Researcher: The target is bacterial ferritin, an iron-storage protein: MASEAMIKKLNSQLNKEFFSSNLYLQMCAWCSHNGLEGAAAFLKTHAAEEKMHMDKFFTFIDELGGLPIIGKLEAPGTEYKNISDMMDQILAHEKFITKSIHELADAAWEERDHAVYNFLQWFISEQHEEETLFRSLIDKLKLVGADNKQGLFLIDRELGQMAAAEAAAPAE

The starting nanobody is: QVQLVESGGGLVQPGGRLRLSCAASGFSKINFYAQWYRQSPGTERELVAAIAAIKGRTDYGDSVKGRFTISRDNAKTTVYLEMNSLKPEDTATYYCSAPAPRGQYWGRGTQVTVSS

A model of the two together, with the target as the first chain:
């Protein structure tokens, strides 16, 4: 049985995952508005993935006998200089989420709550993959350069292909 | 695919020692979170020891603390349980367990019997 303090921390993380979903959906809208339809598709798929992360916390809290609580969610920012700026902001946000997950895991360990610690291992692995993905995309954008419209078109196409591949993959 | 295989169980006298091994395959990480559980017939499964993926911290059930040591050999993808000063109440089937992407995995267990 998880402590009240742990349930509160799990709910805090649930809402951070929910915010991540909203953030990526807002970024999807920005990309589409700016003619980057591949990036838009990629971010829309990623927004759905972050919603699934939130759902995992929701279900787990319920299984623990706690009440999942949807709190106040701040509005995501709507202004980005370019896709490169946006990707930098995504990586910074993912690093914030990684730190939050690690702190939550540390708290679970200190409480000797191995059920919660075990649950969080999936997210620790997931965050490593997330940071790796966006660091790779940032590196590609640096190689192309901000003013290389042909390179940006190819990266946008690649992002669209990534989104299409993800949609074709088995859900489980 | 993910698989956990325990070994090292057996019959030992009170005060004796054993070393259990859990060979893991299909785990993609060198450092993985792993647990040892034990269960006697008619009882609930209880946590014996755990080793964290991050920082390698360890935790132990109160009844085994100071007598048992969990460790990990990342090169062999193997988790160990060193069991010292064994008591008859340590008699149980010992299970290795770890999370993987598709859920919690369990080994088949290895029997430890402490009897004179």
């Amino acid at each position: 049985m998880a402590s009240e303090a742990m349930i509160k921390k799990l709910n805090s993380q649930l809402n951070k995952e929910f915010f991540s979903s909203n953030l990526y959906l807002q970024m999807c809208a920005w990309c589409s508005h700016n003619g980057l339809e591949g990036a838009a598709a990629f971010l829309k798929t990623h927004a759905a993935e972050e919603k699934m992360h939130m759902d995992k916390f929701f279900t787990f809290i319920d299984e623990l006998g706690g009440l999942p609580i949807i709190g106040k969610l701040e509005a995501p920012g709507t202004e980005y200089k370019n896709i490169s700026d946006m990707m930098d902001q995504i990586l910074a946000h993912e690093k914030f989420i990684t730190k939050s997950i690690h702190e939550l895991a540390d708290a679970a360990w200190e409480e000797r709550d191995h059920a919660v610690y075990n649950f969080l291992q999936w997210f620790i692995s997931e965050q490593h993959e997330e940071e790796t993905l966006f660091r790779s995309l940032i590196d590609k954008l640096k190689l192309v350069g901000a003013d290389n419209k042909q390179g940006l078109f190819l990266i946008d196409r690649e992002l669209g292909q990534m989104a299409a591949a993800e949609a074709a993959a088995p859900a489980e | 695919q993910v698989q956990l295989v325990e070994s090292g169980g057996g019959l030992v006298q009170p005060g004796g020692r054993l070393r259990l091994s859990c060979a893991a395959s299909g785990f993609s990480k060198i450092n993985f979170y792993a647990q040892w559980y034990r269960q006697s017939p008619g009882t609930e499964r209880e946590l014996v020891a755990a080793i964290a993926a991050i920082k390698g911290r360890t935790d132990y059930g109160d009844s085994v603390k100071g007598r048992f040591t969990i460790s990990r050999d990342n090169a062999k993808t193997t988790v160990y349980l060193e069991m010292n000063s064994l008591k008859p109440e340590d008699t149980a089937t010992y299970y290795c367990s770890a999370p993987a992407p598709r859920g919690q995995y369990w080994g088949r267990g290895t029997q430890v019997t402490v009897s004179s």

How does it sit on the target?

Modeller: It has no reliable predicted pose. All structures and binding effects here are computed, with no experimental measurement behind them. Numbering runs sequentially along each chain, without an antibody scheme.

Researcher: What does the binder swap P99→I in CDR3 do?

Modeller: The variant is inferior to the start by the score. Neither has a dependable pose, so contacts cannot say why.

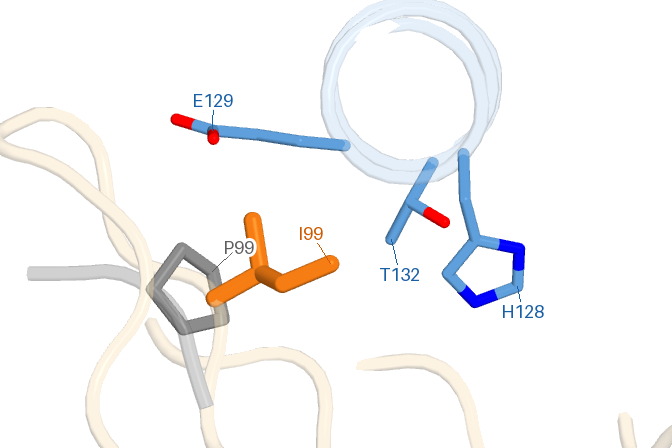
P99→I near target H128, E129 and T132, with the old binder overlaid, the old side chain gray, the new orange and target residues blue. Only one of the repeated predictions is pictured each time, with dashes for its possible hydrogen bonds; only those that persist from model to model count as bonds in the text.

Researcher: And Y33→F/D59→F/P99→L, across all three CDRs?

Modeller: That is also inferior to the start. The loops become more hydrophobic, but the placement stays uncertain and no single swap can be blamed.

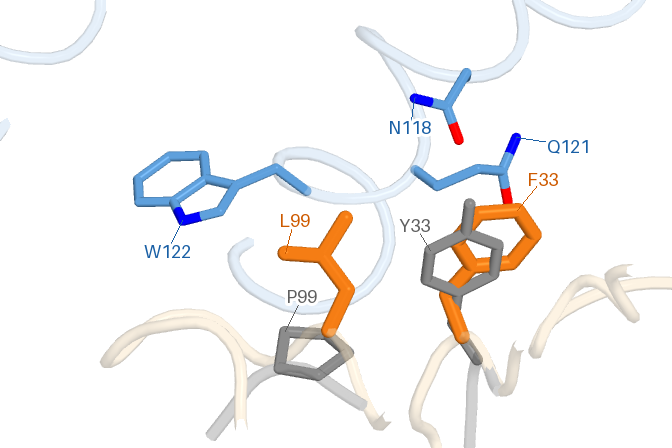
Y33→F and P99→L near target N118, Q121 and W122, with the old binder overlaid.

Researcher: What about I54→D in CDR2?

Modeller: By the score it is superior, and becomes the best design so far. A credible pose appears, with binder D54 hydrogen-bonding to target Y117. Isoleucine's side chain cannot accept such a bond, so the carboxylate may help settle the loop against this helical surface.

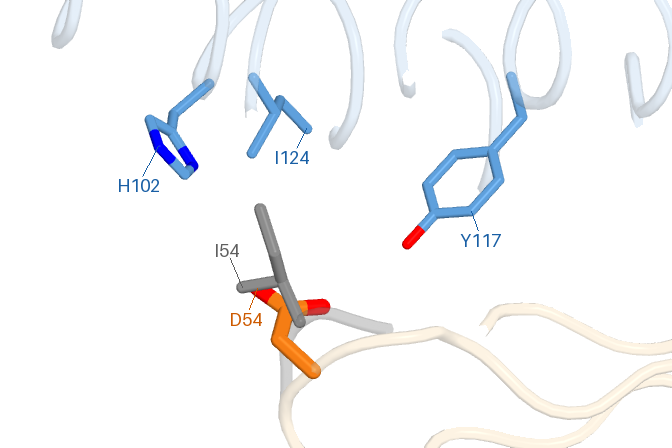
I54→D with target H102, Y117 and I124.

Researcher: Building on that, K55→N/R57→F in CDR2 with A100→G in CDR3?

Modeller: Far inferior, and the pose becomes unreliable. Binder K55 and R57 form salt bridges with target D106, and R57 also lies against target W109, while binder A100 only grazes target N118. Removing the positive charges is a plausible cause, though the swaps are not separated.

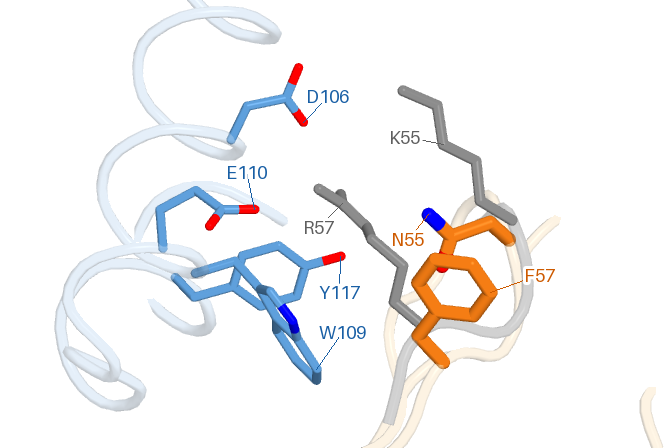
R57→F and K55→N with target D106, W109, E110 and Y117.

Researcher: How does A53→P in CDR2 fare?

Modeller: It is about level by the score, so A53 stays. The alanine brushes target Y117 and Q121. Proline rests more fully on Y117, and binder Q104 gains a hydrogen bond to target N118, but these contacts bring no clear advantage.

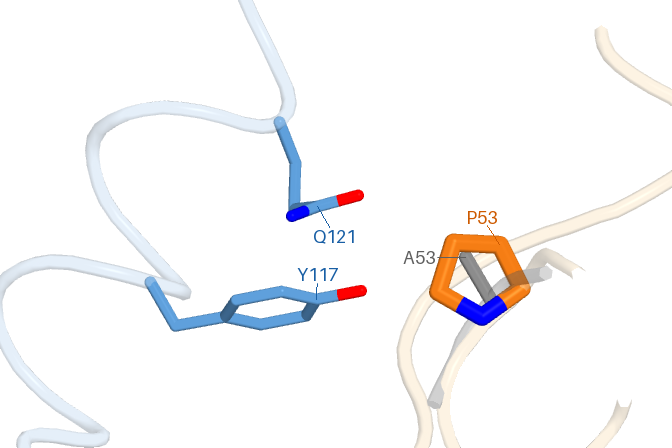
A53→P with target Y117 and Q121.

Researcher: And A52→L/R57→Y in CDR2 with P99→I?

Modeller: This variant is inferior by a wide margin, with no trustworthy pose. Beforehand, binder A52 sits against target W109 and binder P99 against target N118 and Q121. Larger side chains may crowd those spots, and tyrosine cannot replace the arginine's salt bridge to target D106.

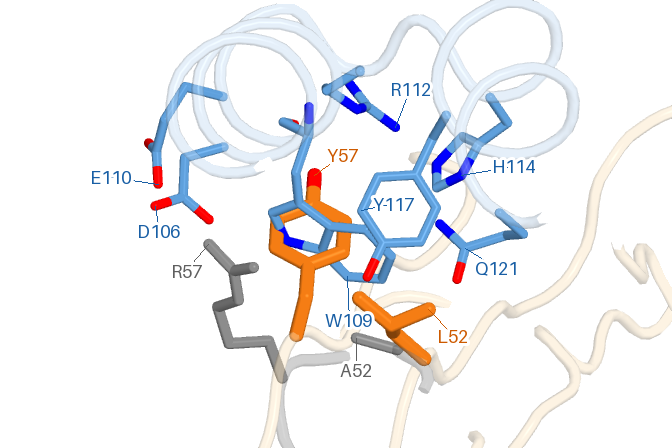
R57→Y and A52→L overlaid on the earlier pose, with target D106, W109, H114 and Y117 among the neighbours.

Researcher: What happens with Y33→D alone, in CDR1?

Modeller: The score marks it far inferior. Binder Y33 nestles among target W109, Y117, N118 and Q121 and hydrogen-bonds to target H114. With aspartate, no convincing pose remains. A short, charged side chain probably cannot fill the space of that broad aromatic ring.

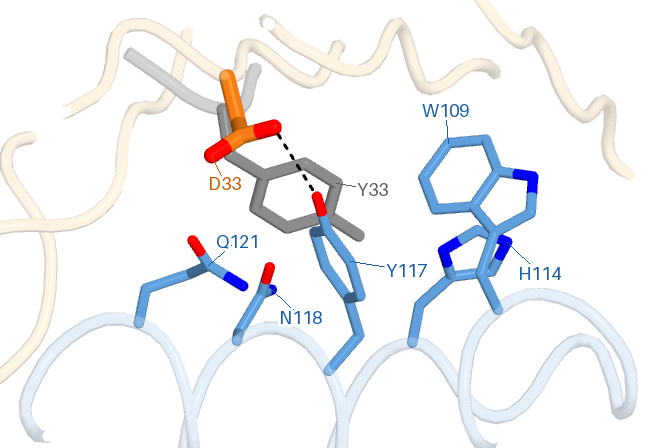
Y33→D with target W109, H114, Y117, N118 and Q121.

Researcher: Then Y33→R/D59→G/R102→N, one in each CDR?

Modeller: It is much inferior, and its placement is uncertain. Besides the tyrosine, it gives up binder D59, which touches target W109, forms a salt bridge with target R112 and hydrogen-bonds to target H114. Binder R102 has no steady contact to lose, so the other swaps are likelier causes.

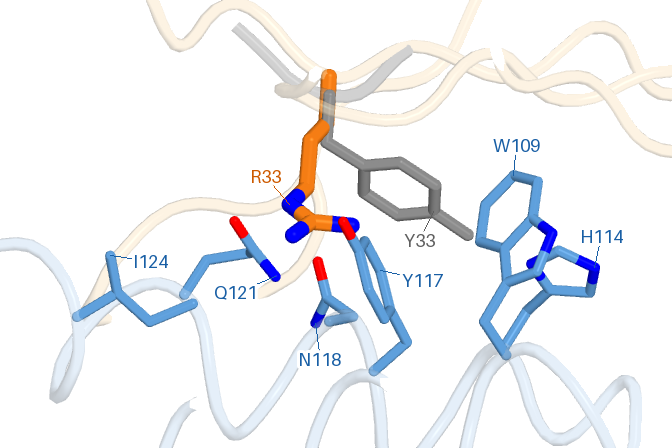
Y33→R overlaid on the earlier pose, near target W109, H114, Y117, N118 and Q121.

Researcher: What about R57→Y with G103→K/Q104→R in CDR3?

Modeller: By the score, that is far inferior, again without a reliable pose. The arginine's bridge to target D106 goes. Binder G103 offers a backbone hydrogen bond to target N118, which binder Q104 lightly touches, so long cationic side chains here might also disturb the loop.

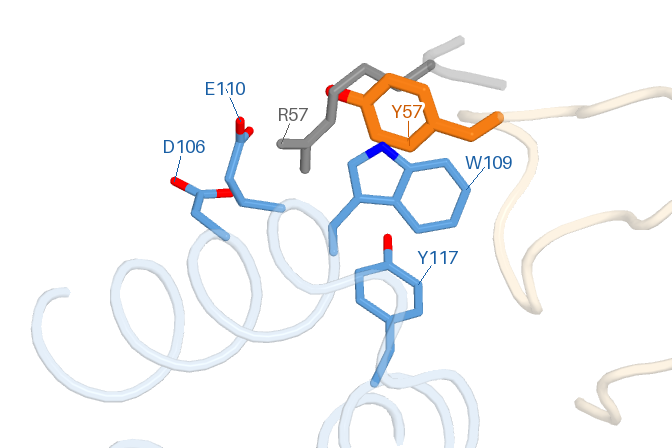
R57→Y with target D106, W109, E110 and Y117.

Researcher: And Y33→S with A52→K/T58→L in CDR2?

Modeller: A greatly inferior variant, with no settled pose. Binder Y33 and A52 both lean on target W109, which binder T58 just skims. Serine may leave a gap and lysine may be too bulky, but their effects cannot be told apart.

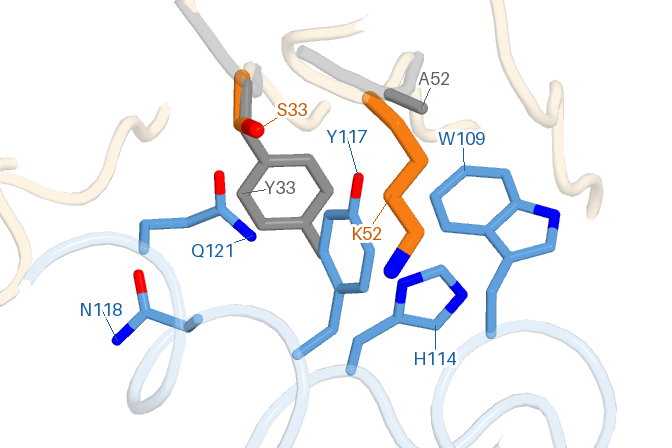
Y33→S and A52→K overlaid on the earlier pose, with target W109, H114, Y117, N118 and Q121.

Researcher: What does R57→H do on its own?

Modeller: It is inferior, so the I54→D variant remains the best design so far. Histidine keeps the packing on target W109 but loses the salt bridge to target D106. It is shorter and mostly neutral, which suggests that arginine's reach and charge matter beyond the packing.

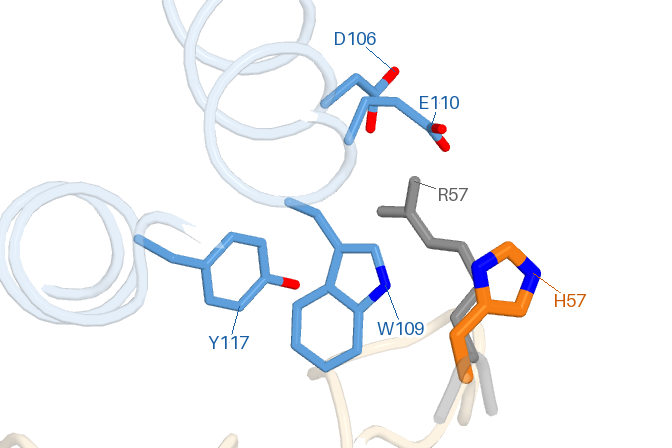
R57→H with target D106, W109, E110 and Y117.

Researcher: How about S28→T in CDR1 with P99→N/R102→K in CDR3?

Modeller: The score rates it superior, and all three swaps carry forward. Where proline only packs, binder N99 hydrogen-bonds to target N118 while still touching target Q121. Unlike the arginine, binder K102 engages, lying on target W122 and pairing with target E126. Binder position 28 has no steady contact either way. The CDR3 swaps look the likelier contributors, though neither is isolated.

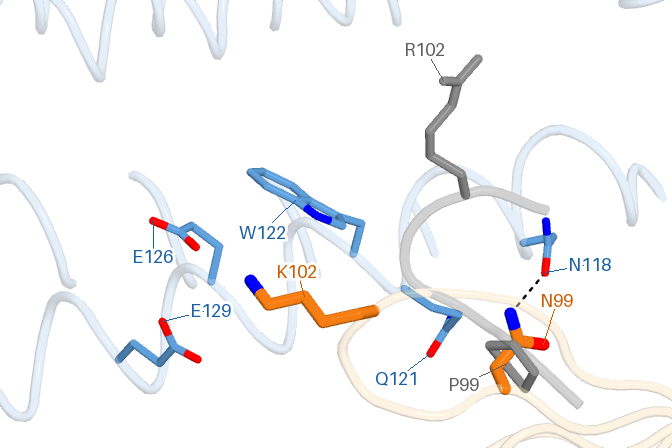
R102→K and P99→N with target N118, Q121, W122, E126 and E129, and the old binder overlaid.

Researcher: From there, P101→G in CDR3?

Modeller: Superior by the score, making it the best design so far. The proline grazes target W122 and S125, and glycine is similarly peripheral, also brushing target Q121. However, binder N99 gains a hydrogen bond to the backbone of target N118. Glycine's flexibility may let its neighbours sit better.

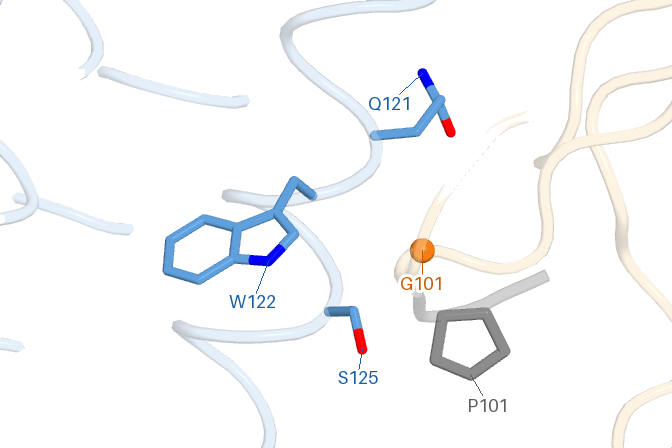
P101→G with target Q121, W122 and S125.

Researcher: What of D54→L/T58→Q/D59→E in CDR2?

Modeller: This one is inferior and is not kept. Binder D54 now lies near the like-charged target D106, whereas leucine packs on target H102 and I124 and makes a backbone hydrogen bond to target Y117. Binder position 58 still skims target W109. Binder E59 keeps the bridge to target R112 but loses the hydrogen bond to target H114, and binder K102 loses its bridges to target E126 and E129. Those losses may outweigh the extra packing.

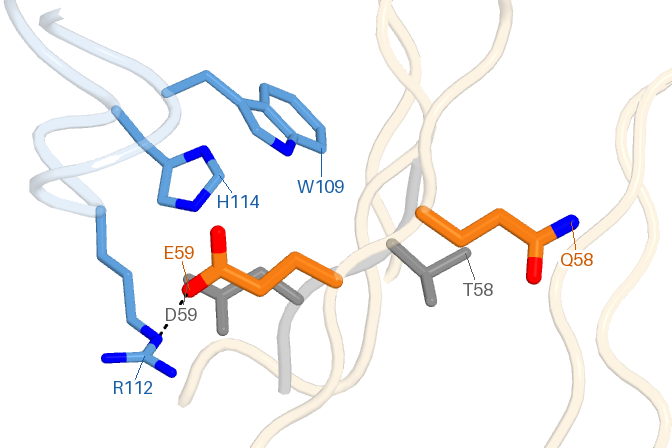
D59→E and T58→Q with target W109, R112 and H114.

Researcher: And K29→E in CDR1 with N99→G/K102→M?

Modeller: By the score it is far inferior. Binder position 29 loses its light touch on target S125 and H128, and G99 retains none of the asparagine's contacts. Binder M102 rests on target W122 but cannot form salt bridges. Although binder Q35 gains a hydrogen bond to target N118, binder Y33 parts from target W109, H114 and Y117, suggesting that the whole interface shifts.

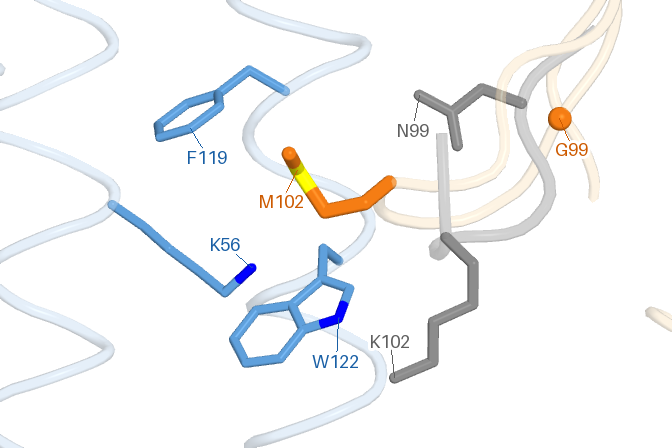
K102→M and N99→G near target K56, F119 and W122, with the old binder overlaid.

Researcher: Which design is best overall?

Modeller: The one carrying S28→T/I54→D/P99→N/P101→G/R102→K. It is far superior to the start by the score and has a confidently predicted interface: QVQLVESGGGLVQPGGRLRLSCAASGFTKINFYAQWYRQSPGTERELVAAIAADKGRTDYGDSVKGRFTISRDNAKTTVYLEMNSLKPEDTATYYCSANAGKGQYWGRGTQVTVSS

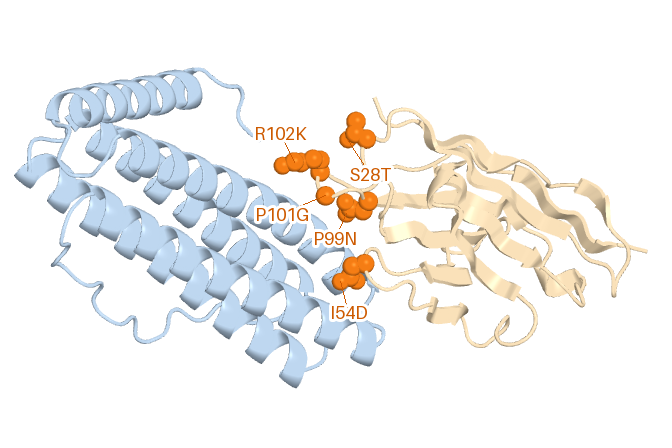
The final complex, with the target pale blue, the binder pale orange and changed side chains as orange spheres.

Researcher: What does this target want from a binder?

Modeller: The predictions favor an aromatic centre surrounded by matched charges and hydrogen bonds. Binder Y33 sits among target W109, H114, Y117, N118 and Q121, with small A52 beside W109. Positive binder K55 and R57 meet target D106, negative binder D59 and framework D62 meet target R112, and binder K102 meets target E126 and E129. Binder N99 supplies an amide for target N118, helped by a flexible G101. Aspartate is favored over isoleucine at binder position 54, despite ending up near a like charge.

They argue against swapping binder Y33 for a small charged residue or removing the charge of binder R57. Less certainly, since those swaps come in groups, they disfavor bulk at binder position 52 and trading the polar contacts of binder D59, N99 or K102 for hydrophobic or tiny side chains.